Target: Ner winged helix-turn-helix DNA-binding domain-containing protein, from bacteria: MATLQPPKKDAERRAWIKYQLELRGYNFASIARELGVDRSAPKSVFSKHYPKMERAIAERLGLTAEELWPERYPTGEQITRKRRSRQ

Starting nanobody, numbered sequentially along the chain: QVQLQQSGGGLVQAGGSLRLSCAASGRTESLLVLGWFRQAPGKEREFVGGINLLVGRTTYADSVRGRFTISRDDAKATVYLQMNSLKPEDTAVYYCATSKTFSGRWRAENFDIWGQGTQVTVSS

In silico complex, binder last:
């Protein structure tokens, strides 16, 4: 049984991700350097769907992007519901 | 600064069960993964199964899937390998290993903190 799960609320999730990365010697600047993007680019992951950055962060935590941001990777049933409700 | 202490091995007849324990001590909060590996005489060390310590997701080698189960007790900082339906080919020295990082692959060279090993012998 998992002791902790990633928080689903944005502010808590951001803090949790930062903490877990720092424990392992990573930070957003180092991830940006490895991806060849501007050092400010990782901030966007907390405000919008940014698959490349999501995967890079998740990989360093041994997770998938879907495990950290499940709302950004809905199932087929969830996608169908979202489409109908938006119409 | 992390140490792993193993226990639970021994001799068992084919079809039997054993549970191995791997107790972690020291600064364990930064650990990301824990893997079980085994090495039979004259063979290379091979992956058996592993767990992501953040979310509890487990992965198993095909040769043990459905027979072995990883569980944990976070209060004791201990991970278990429950081994059921044991076969003579499961005979090996079993090791637990842990790491703060994970490369996406369960390879022994990617782990730097190892338990002392415990012998499992399965007789026919």
């Amino acid at each position: 049984m998992a002791t902790l799960q990633p928080p689903k609320k944005d502010a808590e999730r951001r803090a949790w991700i930062k903490y877990q990365l720092e424990l392992r010697g990573y930070n957003f600047a180092s991830i940006a350097r490895e991806l060849g993007v501007d050092r400010s680019a990782p901030k966007s992951v907390f405000s919008k769907h940014y698959p490349k950055m999501e995967r890079a962060i998740a990989e360093r935590l041994g997770l998938t992007a879907e495990e950290l941001w499940p709302e950004r990777y809905p199932t087929g049933e969830q996608i169908t519901r979202k489409r109908r409700s938006r119409q | 600064q992390v140490q792993l202490q193993q226990s639970g091995g021994g001799l068992v007849q084919a079809g039997g069960s054993l549970r191995l324990s791997c107790a972690a001590s020291g600064r364990t909060e930064s650990l990301l993964v824990l893997g079980w590996f085994r090495q039979a005489p004259g063979k290379e060390r091979e992956f058996v199964g592993g767990i992501n310590l953040l979310v509890g997701r487990t992965t198993y080698a095909d040769s043990v899937r459905g027979r072995f189960t990883i569980s944990r007790d976070d209060a004791k900082a201990t991970v278990y390998l429950q081994m059921n339906s044991l076969k003579p080919e499961d005979t090996a020295v079993y090791y637990c290993a842990t790491s703060k990082t994970f490369s996406g692959r369960w390879r022994a060279e990617n782990f730097d903190i190892w338990g002392q090993g415990t012998q499992v012998t399965v007789s026919s």

All structures and binding changes here are computed predictions, not measurements.

## Step 1: R57→Y

R57→Y swaps a positive charge in the binder's CDR2 for an aromatic ring. The parent, here the starting design, cannot be placed reliably on the target, so R57 has no known partners. Relative to the parent, the mutant is predicted to bind worse. Its placement is also uncertain, leaving no contacts to explain why. R57 stays.

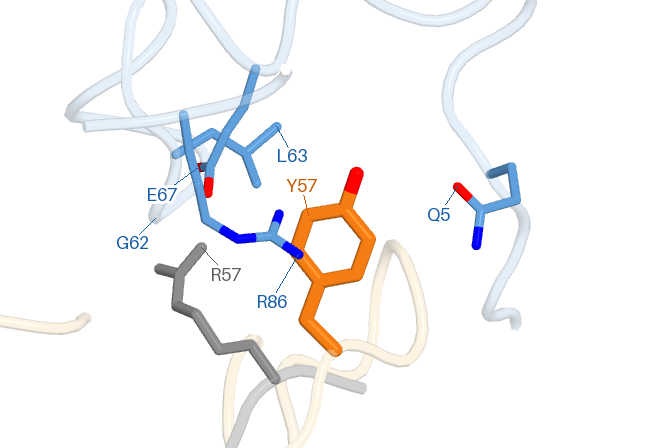
R57→Y with target G62, L63 and E67; the old side chain is gray, the new one orange and target residues blue. These views use one predicted model apiece and draw its polar contacts as dashes; only those that persist from model to model count as bonds in the text.

## Step 2: L32→V, K100→E

L32→V shortens a CDR1 side chain and K100→E reverses a CDR3 charge; neither old residue has defined contacts. Carrying both, the binder is predicted to interact more weakly than the parent. No trustworthy complex emerges, and both are dropped.

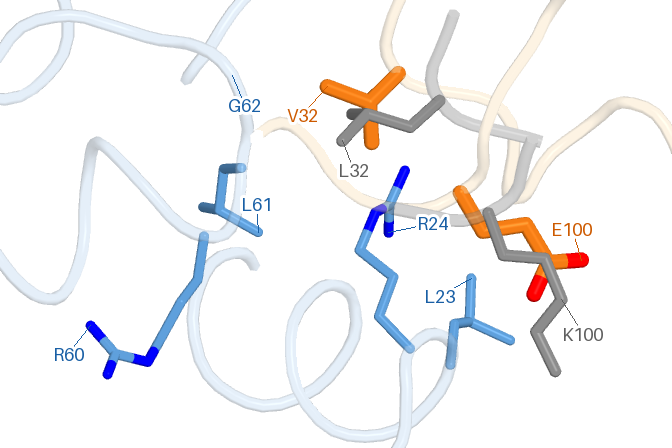
L32→V and K100→E with target R24, R60 and L61.

## Step 3: L32→W, L54→F

Two binder leucines without known partners, in CDR1 and CDR2, become aromatic. This variant is expected to associate less readily than the parent. Added bulk may be unwelcome, but the binding mode is too uncertain to tell. Neither is kept.

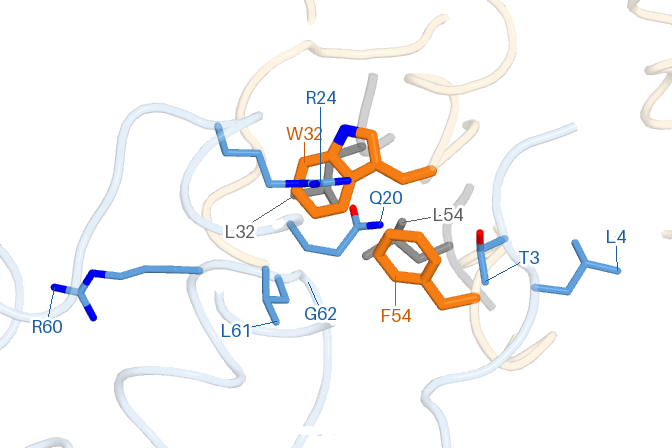
L54→F and L32→W with target Q20, R24 and L61.

## Step 4: S30→R, F102→S

S30→R adds a charge to CDR1 and F102→S removes a ring from CDR3, both at positions with unresolved contacts. For predicted binding, the pair is about neutral. The variant still finds no dependable placement, and the parent stands.

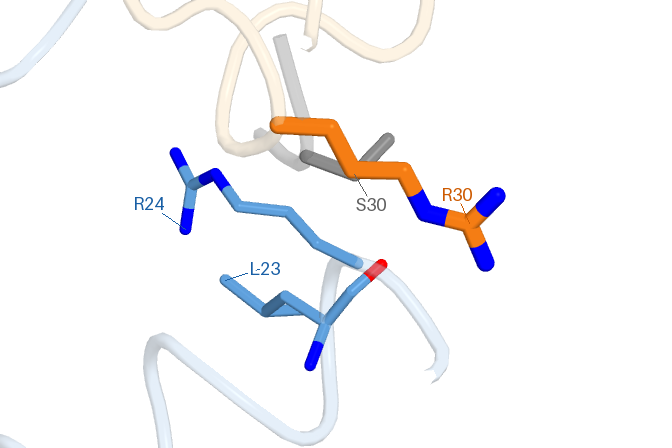
S30→R with target L23 and R24.

## Step 5: L32→Y, L54→V

Binder L32 becomes aromatic and L54 shrinks, again without known partners. Together the mutations are predicted to yield a looser binder. No reliable interface explains it, and both are discarded.

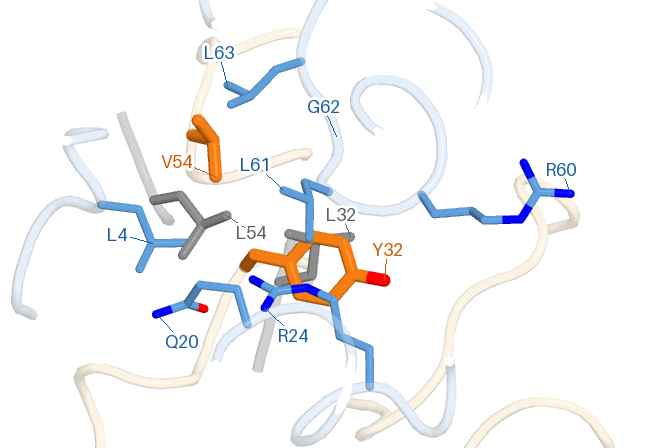
L54→V and L32→Y with target Q20, R24 and L61.

## Step 6: F102→W

F102→W enlarges the CDR3 ring, whose contacts are undefined. Its predicted effect is to strengthen binding. The complex now has a credible arrangement, with W102 against target G62. Glycine leaves its backbone exposed, which plausibly suits a broad, flat indole. This becomes the parent.

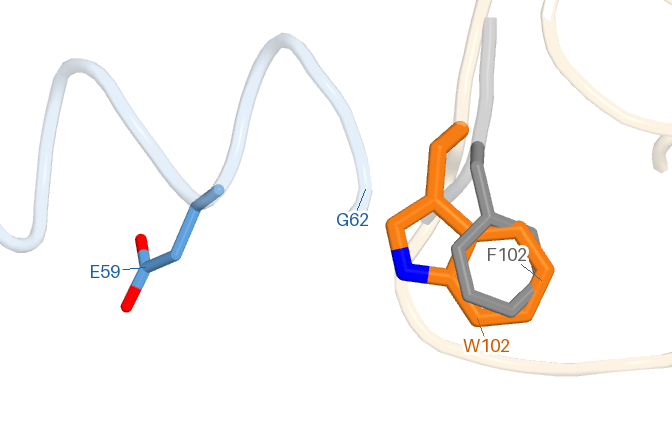
F102→W with target E59 and G62.

## Step 7: S30→I, L31→M

Binder S30 and L31, in CDR1, both hydrogen-bond through their backbones to target R24. With S30→I and L31→M, the design is predicted to bind better than the parent. Both bonds persist, and binder T101 now rests against R24. The new side chains may settle the loop around this arginine, though their shares cannot be separated. Both carry forward.

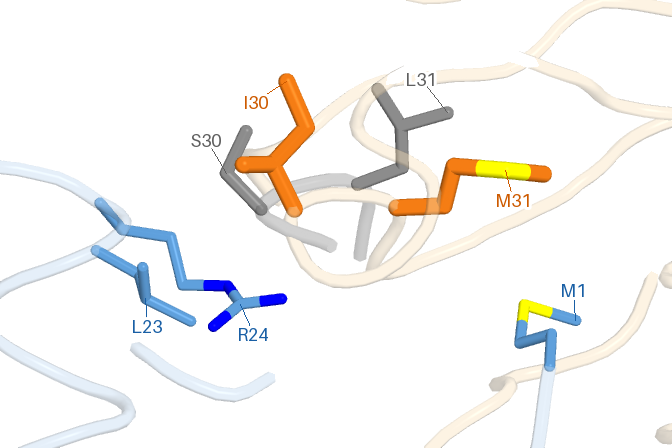
S30→I and L31→M with target M1, L23 and R24.

## Step 8: L32→T, N52→F

Binder L32 lies against target R24 and L61, while N52, in CDR2, hydrogen-bonds to the backbone of target L61 and G62. Carrying L32→T and N52→F, the binder forms a stronger predicted interaction than the parent.

T32 keeps the L61 contact and adds a hydrogen bond to R24; F52 trades the polar bonds for packing over G62. Binder E29 gains contact with L23 and takes over from I30 as a backbone partner of R24. Binder L54 shifts from L63 toward Q20, and V55 leaves P6. Threonine's mix of hydroxyl and methyl seems suited to a site both polar and greasy, but either mutation could drive the gain. Both are kept.

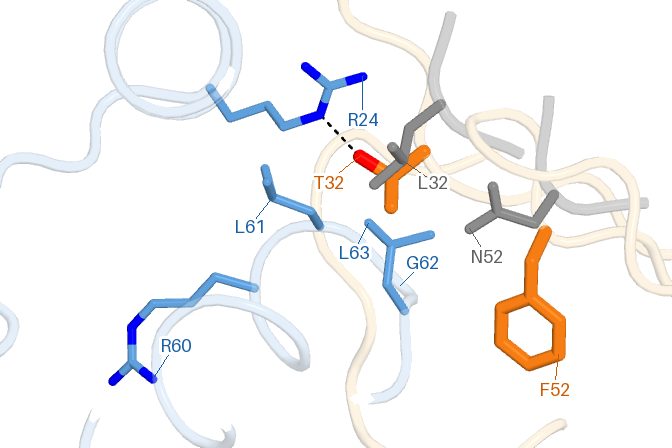
L32→T and N52→F with target R24, L61 and G62.

## Step 9: T32→A

T32→A trims the binder side chain that hydrogen-bonds to target R24 and touches L61. The mutant is expected to associate far less readily than the parent. Alanine only grazes either partner, E29 loses its bond to R24, and L54 leaves Q20. New contacts from binder D74, K100 and T101 do not compensate. T32 likely anchors CDR1, and it stays.

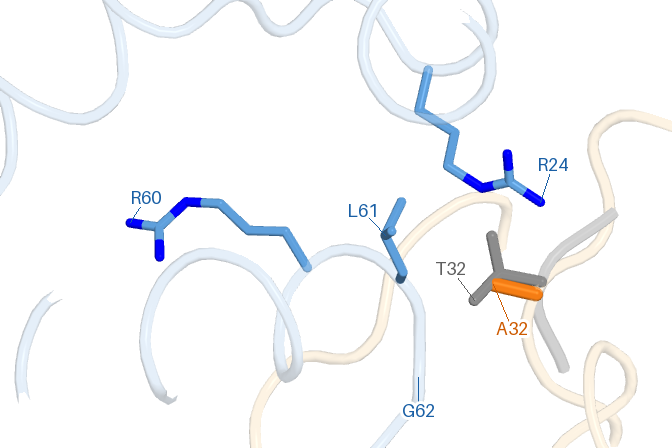
T32→A with target R24 and L61.

## Step 10: E29→R, I30→V, L54→E

Binder E29 contacts target L23 and bonds through its backbone to R24, I30 brushes both, and L54 nestles against W16, Q20 and L61. For predicted binding, mutating all three is severely detrimental. The complex loses its defined arrangement. Glutamate in a largely hydrophobic site is a plausible cause, as is arginine near R24, but neither is isolated. All are dropped.

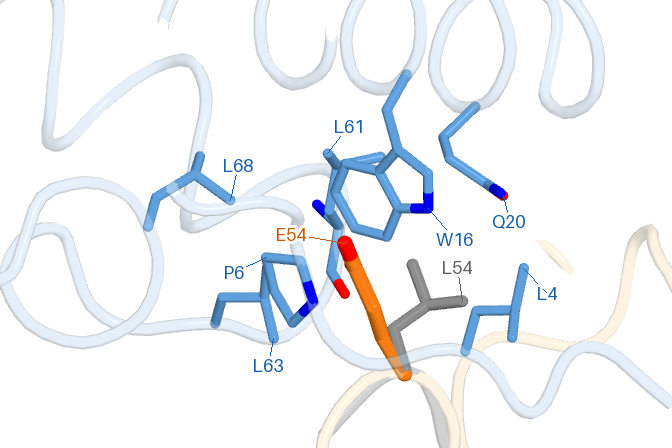
L54→E, laid onto the parent's pose, with target W16, Q20 and L61.

## Step 11: I30→V

Binder I30 makes only glancing contact with target L23 and R24. Applied alone, I30→V yields a binder modelled as roughly equivalent to the parent. V30 meets L23, and framework D74 meets target M1. The lost methyl seems dispensable, which points to the other mutations in step 10. The parent stands.

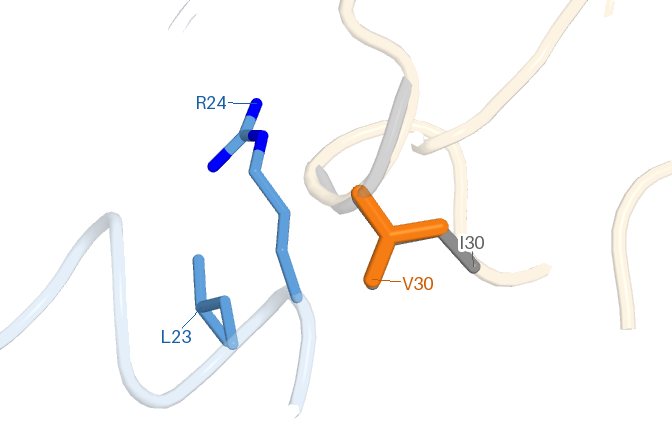
I30→V with target L23 and R24.

## Step 12: R27→K, T28→S, I30→M

In CDR1, R27 skims target L23, T28 packs against M1 and hydrogen-bonds to its backbone, and I30 skims L23 and R24. The predicted effect of the three mutations is to weaken binding. K27 holds no lasting contact, S28 hardly reaches M1, and M30 remains peripheral. Losing the grip on M1 may be the cost, though no variant tests that alone. None is kept.

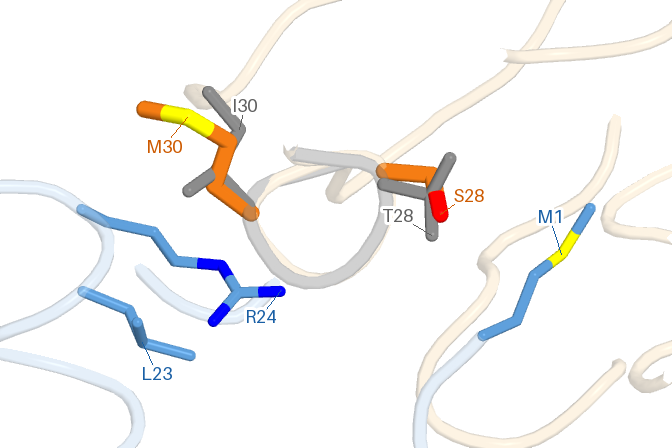
I30→M and T28→S with target M1, L23 and R24.

## Step 13: V55→I, K100→I, T101→K

Binder V55, in CDR2, contacts target L63 and E67 and bonds through its backbone to Q5. In CDR3, K100 lies along R24 and T101 grazes Y26. Relative to the parent, the triple mutant is predicted to bind better.

I55 keeps L63 and E67 without the Q5 bond, I100 keeps R24, and K101 reaches across G25 and Y26. Binder D74 gains M1, while E29 releases L23 and W102 releases G62. Removing a positive charge beside R24 and extending position 101 could both help, but credit belongs to the set. This is the new parent.

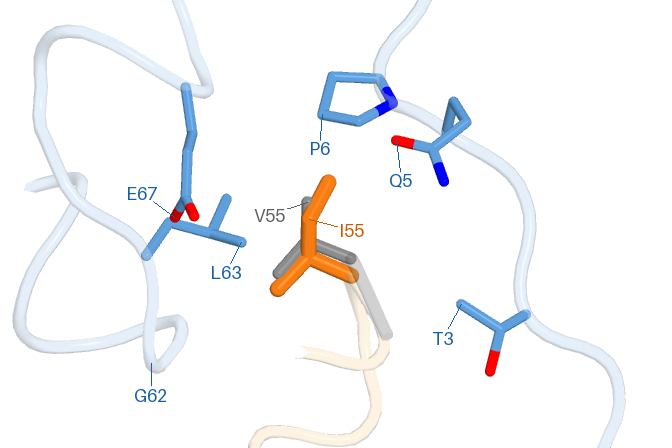
V55→I with target Q5, L63 and E67.

## Step 14: I30→L

Binder I30 now sits against target L23. Carrying I30→L, the binder forms a predicted interaction about matching the parent's. L30 makes the same contact, suggesting that branching matters little here. I30 stays.

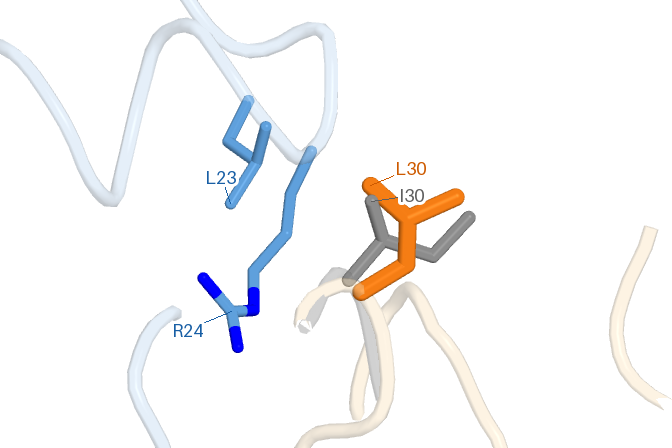
I30→L with target L23 and R24.

## Step 15: L54→K

L54→K puts a charge on the binder position cradled by target W16, Q20 and L61. The variant is expected to associate far less readily than the parent and can no longer be placed reliably. Burying a charge here is probably costly, consistent with the glutamate in step 10. L54 stays.

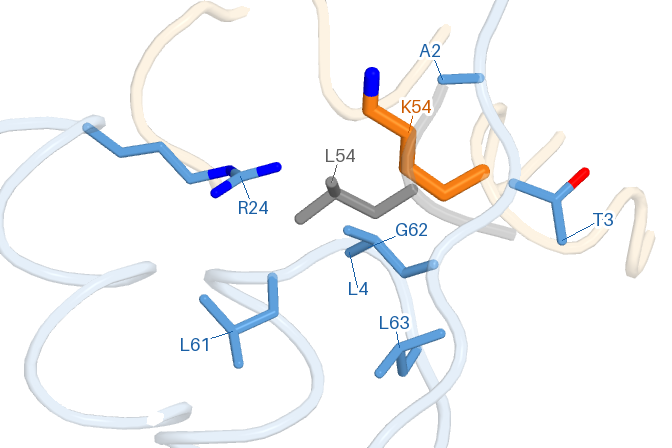
L54→K with target L4, L61 and L63.

## Step 16: L54→T, I55→N, I100→A

Binder L54 contacts target W16, Q20 and L61, I55 contacts L63 and E67, and I100 contacts R24. For predicted binding, the three mutations together are about neutral.

T54 packs against L4 and L61 and hydrogen-bonds to the backbone of L4, L61 and G62. N55 keeps its neighbors and adds bonds to E67 and the G62 backbone, and A100 still touches R24. Binder M31 loses its bond to R24, T32 its L61 contact, and R57 its bond to G62. New polar bonds apparently offset the losses. The parent stands.

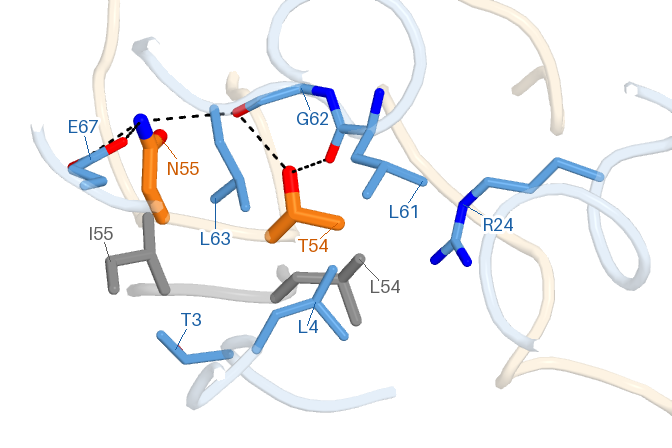
L54→T and I55→N with target L4, L61, G62 and E67.

## Final design and target preferences

The best design comes from step 13 and carries S30→I, L31→M, L32→T, N52→F, V55→I, K100→I, T101→K and F102→W. It has a confidently modelled interface and is predicted to bind far better than the start.

Final sequence: QVQLQQSGGGLVQAGGSLRLSCAASGRTEIMTVLGWFRQAPGKEREFVGGIFLLIGRTTYADSVRGRFTISRDDAKATVYLQMNSLKPEDTAVYYCATSIKWSGRWRAENFDIWGQGTQVTVSS

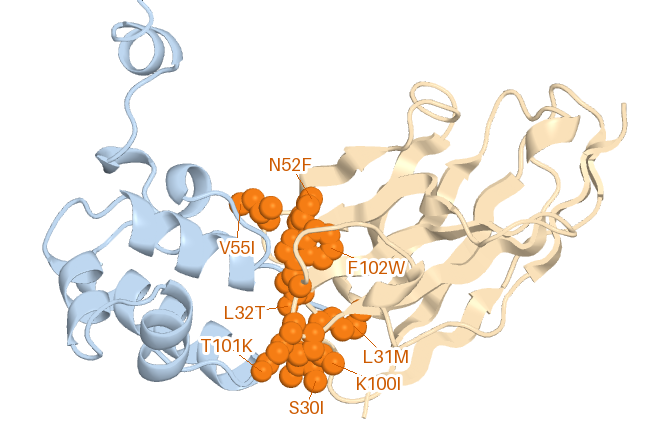
The final complex, with the target pale blue, the binder pale orange and side chains that differ from the start as orange spheres.

Around target R24, the predictions favor a small hydrogen-bonding side chain at binder position 32, specifically threonine, supported by the backbones of E29 and M31. Binder I100 and K101 cover R24, G25 and Y26, while position 30 accepts isoleucine, valine or leucine beside L23.

At target W16, Q20 and L61, they favor an uncharged residue at binder position 54: leucine, or threonine alongside the other step 16 mutations. Binder F52 covers G62, I55 meets L63, and R57 forms a salt bridge with E67. Binder L53 and framework R72, D74 and V79 hold the target's first residues. Tryptophan is favored over phenylalanine at 102, although its G62 contact does not last.

The predictions argue most clearly against trimming binder position 32 to alanine or placing a charge at 54. Aromatic residues at either position also fare poorly, though only in paired mutations with uncertain structures.